The target, a putative angiotensin-converting enzyme 2 from Pentapetalae, or possibly one domain of it: MGEPSSSSSSSSASYIHMVQHLIEKCLIFHMTKEECMEALSKHANIKPVITSTVWKELEKENKEFFEAYAKSKSKDERMSEEETNQMLQKIISDSSKGSTND

The starting binder, a nanobody: QVQLQESGGGLVQAGGSLRLSCAASGSTSGILSMDWDRQAPGKQRELVATITFSGSTSYADSVKGRFTISRDNAKNTVYLQMNSLKPEDTAVYYCNAGIFSADTRLTRYWGQGTQVTVSS

Computed backbone of the complex, before any changes:
Amino acid sequence: MGEPSSSSSSSSASYIHMVQHLIEKCLIFHMTKEECMEALSKHANIKPVITSTVWKELEKENKEFFEAYAKSKSKDERMSEEETNQMLQKIISDSSKGSTND
Amino acid sequence: QVQLQESGGGLVQAGGSLRLSCAASGSTSGILSMDWDRQAPGKQRELVATITFSGSTSYADSVKGRFTISRDNAKNTVYLQMNSLKPEDTAVYYCNAGIFSADTRLTRYWGQGTQVTVSS
């Protein structure tokens, strides 16, 4: 009987997968790693060290993407914090619903 | 700056399978995600499946276990394998991608759509 290629238990892999999805949503809003750490701590109760660790692994595995991301950063960051927090809160709420198994 | 070209739609009997393809060309290194959406006549467009730059996937509840999104090694082509098709899956399927490019904000590009028709 073959095992799934997951490197951890189903609940641990599920948690890391959730954190990774939330980081990917933060990227929609052009957030830095630090902004993402703060937002996920505030709105999803994820310890910043976990967010930082998952972010670093994404960078390691996806260097070309993150190079493009860094070059595309918005020059007008004034729009960010109030609007970003509201949009993120909605996305975090939607993400926790969209991936649930009953 | 990015073109998305869909293929693989057509007519299929219920219980059958189809594989849709979406080839991206142009400035593709900043692709955040590639998605398949669908829109049936008289209905709102719905997200069907997504695959991110990191390979993470997600699916609408209505297709979980039947559809699989995947990406080839070049990361420029995404597939939607649709198995156990039902008449309710009849729709126009749209490939779309969100892309970061130099000096721009995230921009979303859409294909023209490909018709999938599932007969009972």

The site is mostly helical. Target Leu27, Ile28, Phe65, Phe66 and Tyr69 offer a hydrophobic surface to the binder's CDR loops, while target Gln20 and Glu24 offer hydrogen bonds. Numbering is sequential along each chain and follows no antibody scheme. Every structure and outcome here is computed, and none is measured.

## Mutant 1

Problem: Binder Asp103, in CDR3, grazes target Lys71, Ser72 and Lys75. Does p.Asp103Thr weaken or strengthen the predicted grip?

Solution: It weakens it greatly, so the starting design remains the parent, our best design so far. No reliable pose emerges. Aspartate's negative charge may suit the nearby lysines.

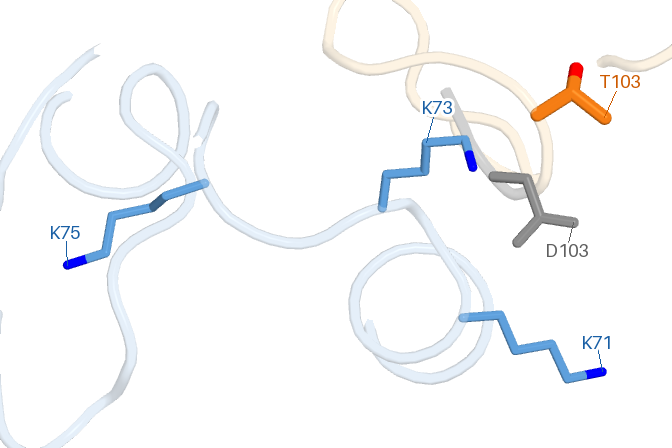
Binder p.Asp103Thr, with the old side chain gray, the new one orange, and target Lys71, Lys73 and Lys75 blue. Here and below, any dashes link polar atoms that lie close in one sampled model; the text counts only contacts that most of the models share.

## Mutant 2

Problem: Binder Thr104, in CDR3, brushes target Ser72. Is predicted binding worse or better with p.Thr104Leu?

Solution: Far worse, and the parent stays. The mutant's placement is uncertain; perhaps a larger, oily side chain fits poorly at this polar edge.

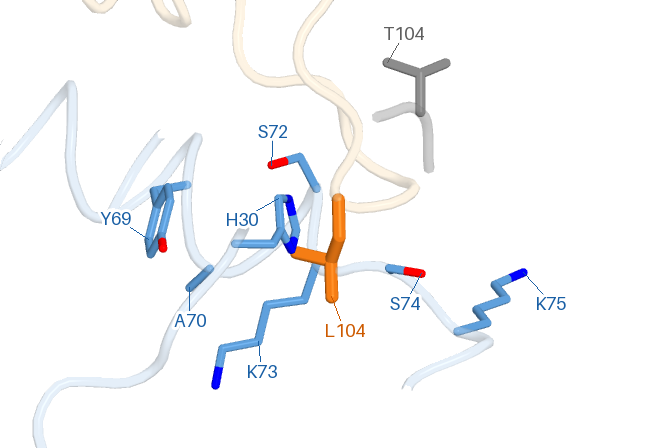
Binder p.Thr104Leu, overlaid on the parent's pose, near target Tyr69, Ser72 and Lys73.

## Mutant 3

Problem: Binder Leu106, in CDR3, rests against target Ile28. Does p.Leu106Trp sacrifice predicted binding strength?

Solution: Yes, heavily, so it is dropped. No convincing complex forms, possibly because the indole ring is too bulky for this spot.

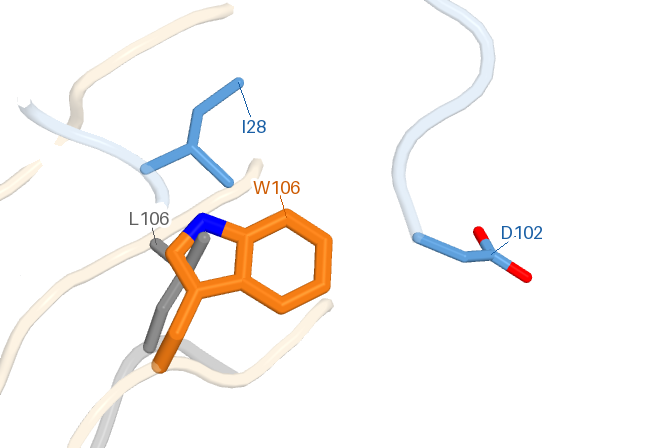
Binder p.Leu106Trp with target Ile28 and Asp102.

## Mutant 4

Problem: Binder Ser101, in CDR3, only skims target Ser72. Is p.Ser101Ile predicted to make a better binder?

Solution: Yes, and this mutant becomes the parent. Isoleucine meets Ser72 just as lightly, so contacts do not explain the gain. Its branched side chain might steady the loop.

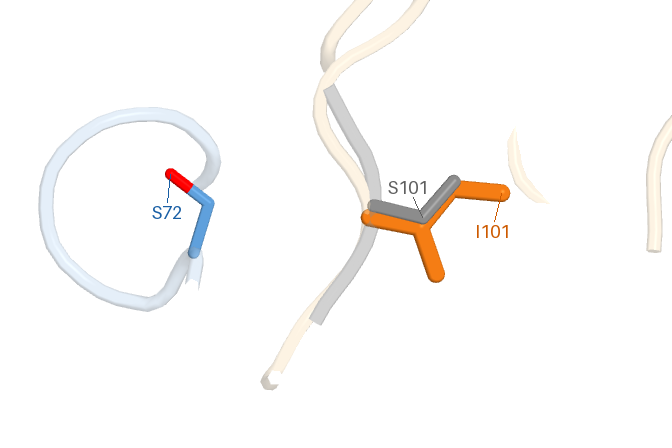
Binder p.Ser101Ile beside target Ser72.

## Mutant 5

Problem: Binder Leu32, in CDR1, lies against target Leu27 and Phe65. Does p.Leu32Phe loosen or tighten the modelled grip?

Solution: It loosens it sharply, and the parent stays. The ring keeps both partners and adds target Glu24 and Ile28, so the contacts leave the loss unexplained.

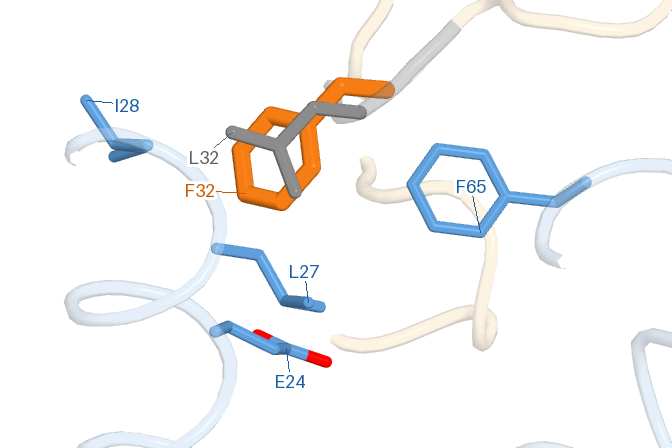
Binder p.Leu32Phe with target Glu24, Leu27, Ile28 and Phe65.

## Mutant 6

Problem: Take the same binder Leu32, against target Leu27 and Phe65. Is computed binding worse or better with p.Leu32Val?

Solution: Much worse, so leucine stays. Valine meets target Ile28 and Phe65 but loses Leu27, probably for lack of reach.

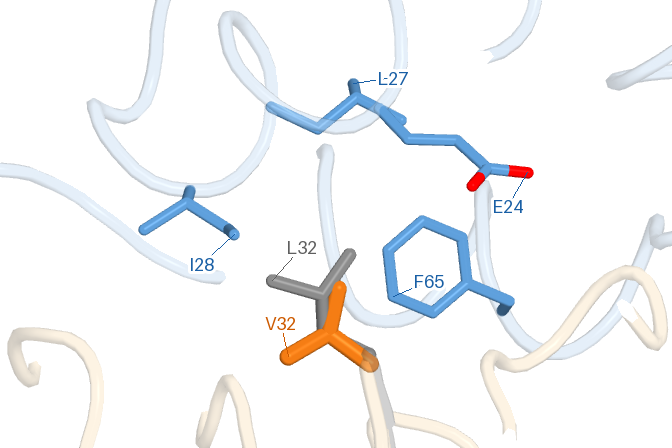
Binder p.Leu32Val with target Leu27, Ile28 and Phe65.

## Mutant 7

Problem: In the parent's CDR3, Thr104 now forms a backbone-to-backbone hydrogen bond with target Lys73, and Arg105 bonds to the backbone of target Glu77. Do p.Thr104Glu and p.Arg105Gly together sacrifice predicted strength?

Solution: No, predicted strength improves, and both pass into the parent. Each new residue bonds through its backbone to that of target Ser72. Glycine may let the loop resettle, and a more negative loop may suit the target's lysines, but neither mutation can be credited alone.

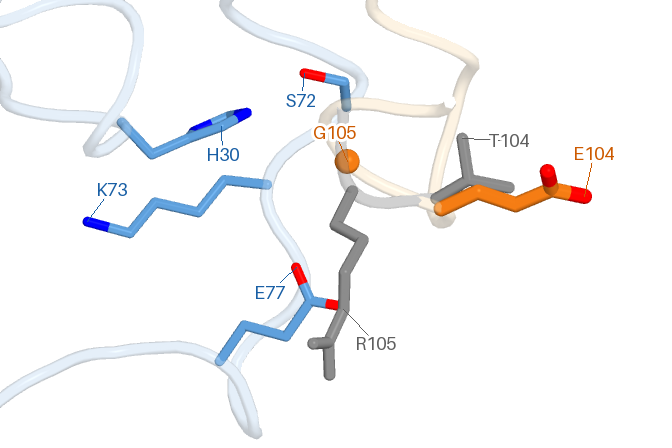
Binder p.Thr104Glu and p.Arg105Gly with target His30, Ser72, Lys73 and Glu77.

## Mutant 8

Problem: Binder Ser56, in CDR2, hydrogen-bonds to target Gln20, and binder Asp103 pairs backbones with target Lys71. Are p.Ser56Thr and p.Asp103Gly together expected to make a better binder?

Solution: No, a far worse one, and neither is kept. The pose is unresolved. Another glycine might leave CDR3 too floppy, though either mutation could be responsible.

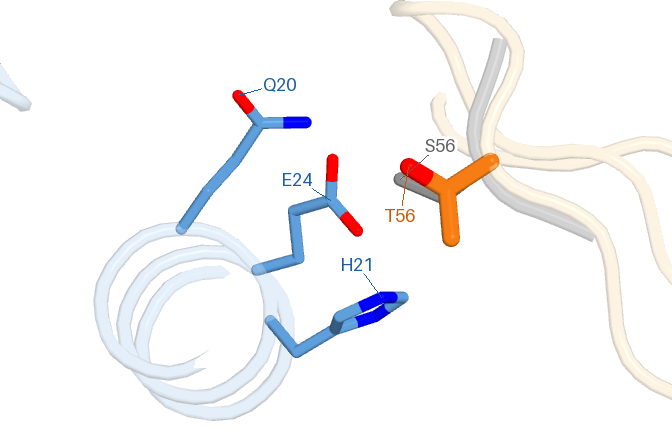
Binder p.Ser56Thr, overlaid on the parent's pose, with target Gln20, His21 and Glu24.

## Mutant 9

Problem: Binder Ser56 still bonds to target Gln20. Does p.Ser56Thr alone weaken or strengthen the computed grip?

Solution: It weakens it severely, so serine stays. Threonine leans on target His21 in place of bonding to Gln20, and binder Gly105 loses its backbone bond to target Ser72. The added methyl group may nudge the whole binder.

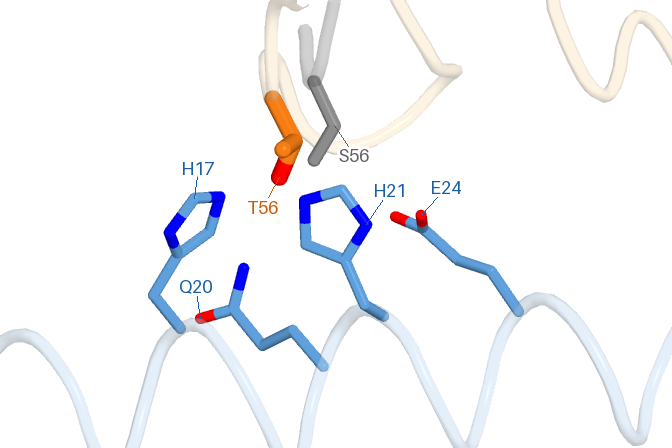
Binder p.Ser56Thr with target His17, Gln20, His21 and Glu24.

## Mutant 10

Problem: Binder Ser54, in CDR2, hydrogen-bonds to target Gln20 and Glu24. Is predicted binding worse or better with p.Ser54Ala?

Solution: Far worse, and the parent stands. The mutant cannot be placed reliably, probably because alanine lacks serine's hydrogen-bonding hydroxyl.

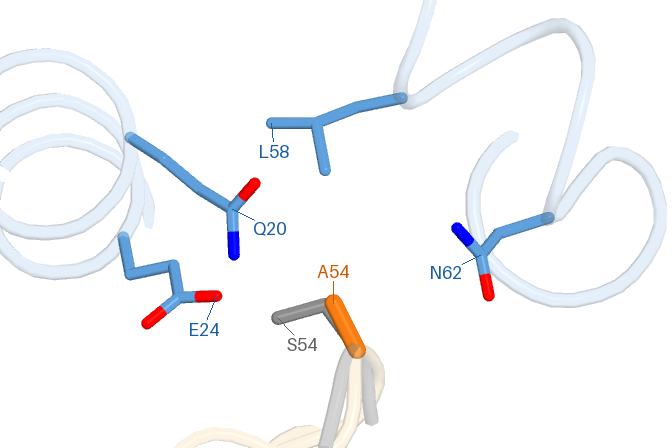
Binder p.Ser54Ala, overlaid on the parent's pose, with target Gln20 and Glu24.

## Mutant 11

Problem: Given those bonds from binder Ser54 to target Gln20 and Glu24, does p.Ser54Ile sacrifice modelled strength?

Solution: Yes, a great deal, and it is discarded. No dependable pose appears. Hydrophobic bulk seems a poor substitute for a hydroxyl beside these polar partners.

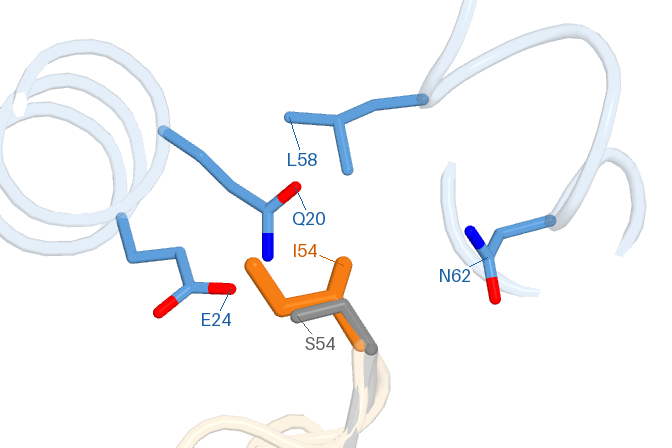
Binder p.Ser54Ile, overlaid on the parent's pose, with target Gln20, Glu24 and Leu58.

## Mutant 12

Problem: Return to binder Leu106, resting on target Ile28. Is p.Leu106Phe predicted to make a better binder?

Solution: No, a much worse one, so leucine remains. As with tryptophan, placement is uncertain, suggesting that this contact suits an aliphatic side chain better than a rigid ring.

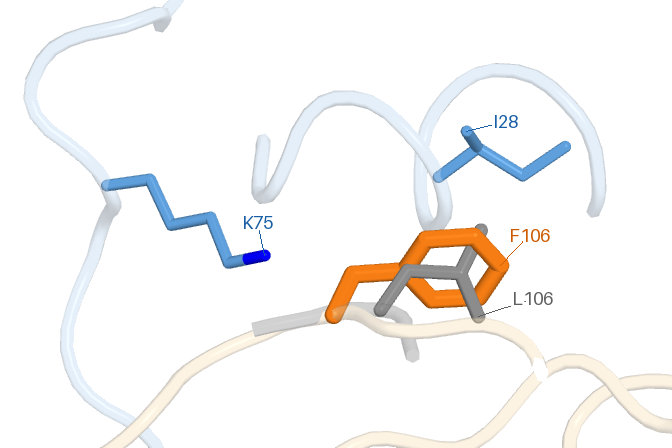
Binder p.Leu106Phe with target Ile28 and Lys75.

## Mutant 13

Problem: Binder Phe53, in CDR2, nestles among target Glu24, Leu27, Leu58, Asn62, Phe65 and Phe66. Does p.Phe53Arg weaken or strengthen the predicted grip?

Solution: It weakens it drastically, and the parent stays. No clear pose results. Burying a charge in this largely hydrophobic pocket likely costs more than pairing with Glu24 could repay.

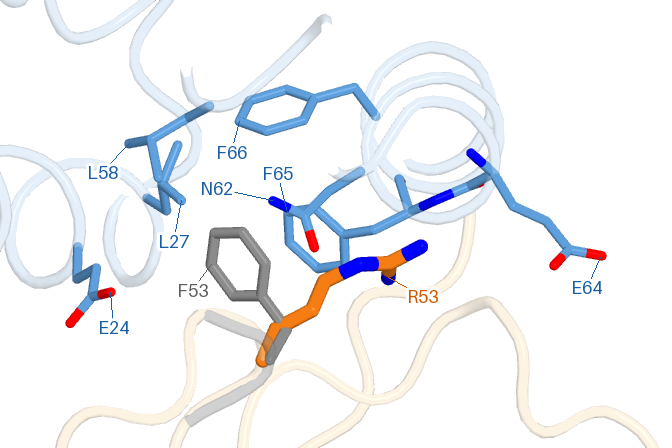
Binder p.Phe53Arg, overlaid on the parent's pose, with target Glu24, Leu27, Phe65 and Phe66.

## Mutant 14

Problem: Binder Leu32 still contacts target Leu27 and Phe65. On the present parent, is computed binding worse or better with p.Leu32Phe?

Solution: Better, and this becomes the parent. The ring meets target Glu24, Leu27, Ile28 and Phe65, just as in mutant 5, so its partners do not explain the reversal. The parents differ only at binder positions 104 and 105; perhaps the altered CDR3 lets the larger ring sit comfortably.

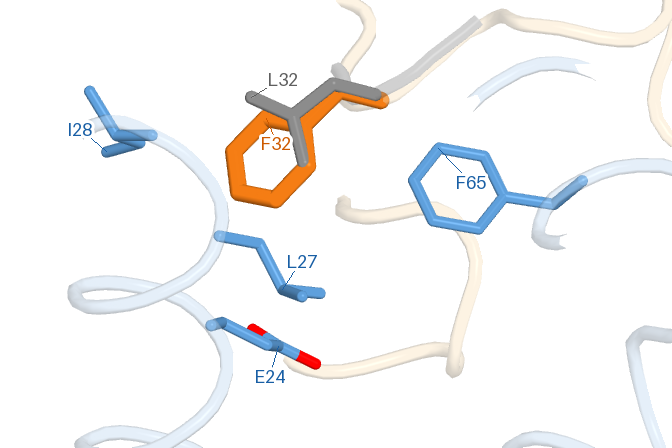
Binder p.Leu32Phe among target Glu24, Leu27, Ile28 and Phe65.

## Mutant 15

Problem: Binder Ser56 now merely grazes target Gln20 and Glu24, while binder Asp103 keeps its backbone bond to target Lys71. Do p.Ser56Thr and p.Asp103Gly sacrifice predicted strength here?

Solution: Yes, heavily again, and both are dropped. With no trustworthy pose, the cause is unclear, but it seems to go beyond the Gln20 bond, which this parent already lacks.

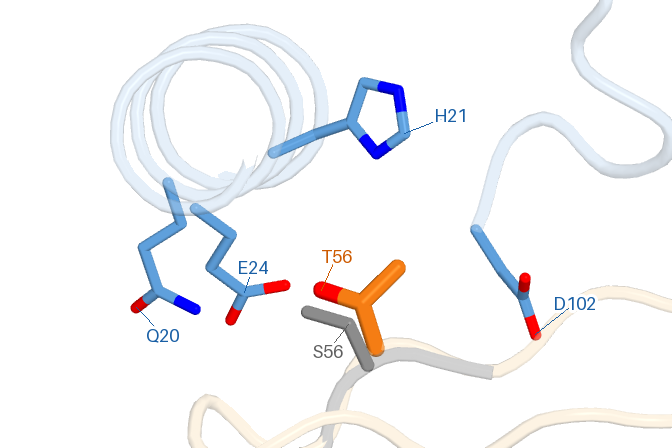
Binder p.Ser56Thr, overlaid on the parent's pose, with target Gln20, His21, Glu24 and Asp102.

## Mutant 16

Problem: Binder Ser54 now hydrogen-bonds only to target Glu24. Is p.Ser54Gln expected to make a better binder?

Solution: No, a far worse one, so serine stays. The complex is poorly defined. Glutamine can form hydrogen bonds but is probably too long here.

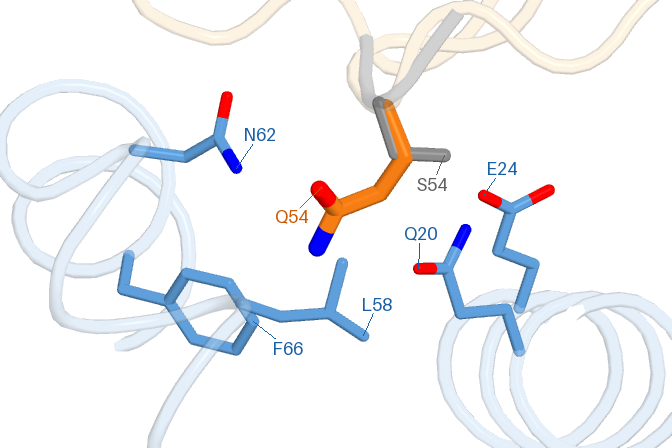
Binder p.Ser54Gln, overlaid on the parent's pose, with target Gln20, Glu24 and Asn62.

## Mutant 17

Problem: Binder Phe53 sits against target Glu24, Leu27, Asn62, Phe65 and Phe66. Does p.Phe53Leu loosen or tighten the modelled grip?

Solution: It loosens it greatly, and the parent stands. No pose is convincing. Hydrophobicity alone seems insufficient; the pocket may need the ring's size and flat face.

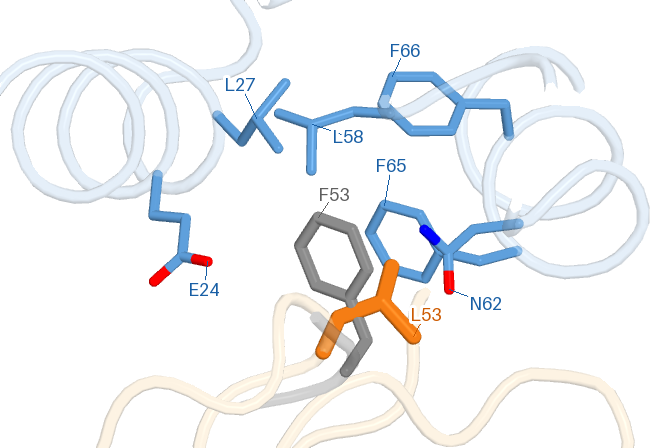
Binder p.Phe53Leu, overlaid on the parent's pose, with target Leu27, Phe65 and Phe66.

## What the predictions favor

The best design is mutant 14: QVQLQESGGGLVQAGGSLRLSCAASGSTSGIFSMDWDRQAPGKQRELVATITFSGSTSYADSVKGRFTISRDNAKNTVYLQMNSLKPEDTAVYYCNAGIFIADEGLTRYWGQGTQVTVSS

It carries p.Leu32Phe, p.Ser101Ile, p.Thr104Glu and p.Arg105Gly, and is predicted to bind far better than the start, with a confidently modelled interface.

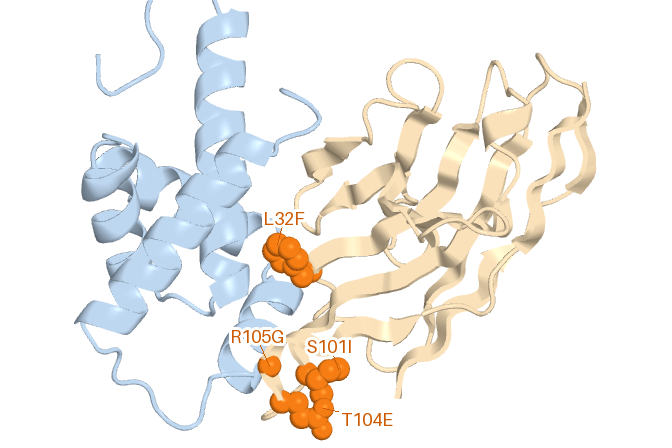
The final complex, with the target pale blue, the binder pale orange and side chains that differ from the start as orange spheres.

The predictions favor a hydrophobic core around target Leu27, Ile28 and Phe65. Binder Phe53 fills the pocket, Leu106 covers target Ile28, and Phe32 spans the patch, though it helps only in the parent carrying Glu104 and Gly105. Binder Phe100, never varied, lies against target His30, Phe65, Tyr69 and Ser72.

At the polar rim, they favor small hydroxyl side chains: binder Thr52 and Ser54 bond to target Glu24, and position 56 prefers serine to threonine. Binder Thr57 and framework Lys75, both untested, bond to target Asp102 and Asn62 respectively. In CDR3, they favor Ile101, the Glu104 and Gly105 pair, and Asp103, whose backbone bonds to target Lys71.

The predictions argue against arginine or leucine at binder position 53, aromatic rings at 106, valine at 32, threonine at 103, leucine at 104, and every tested replacement for Ser54.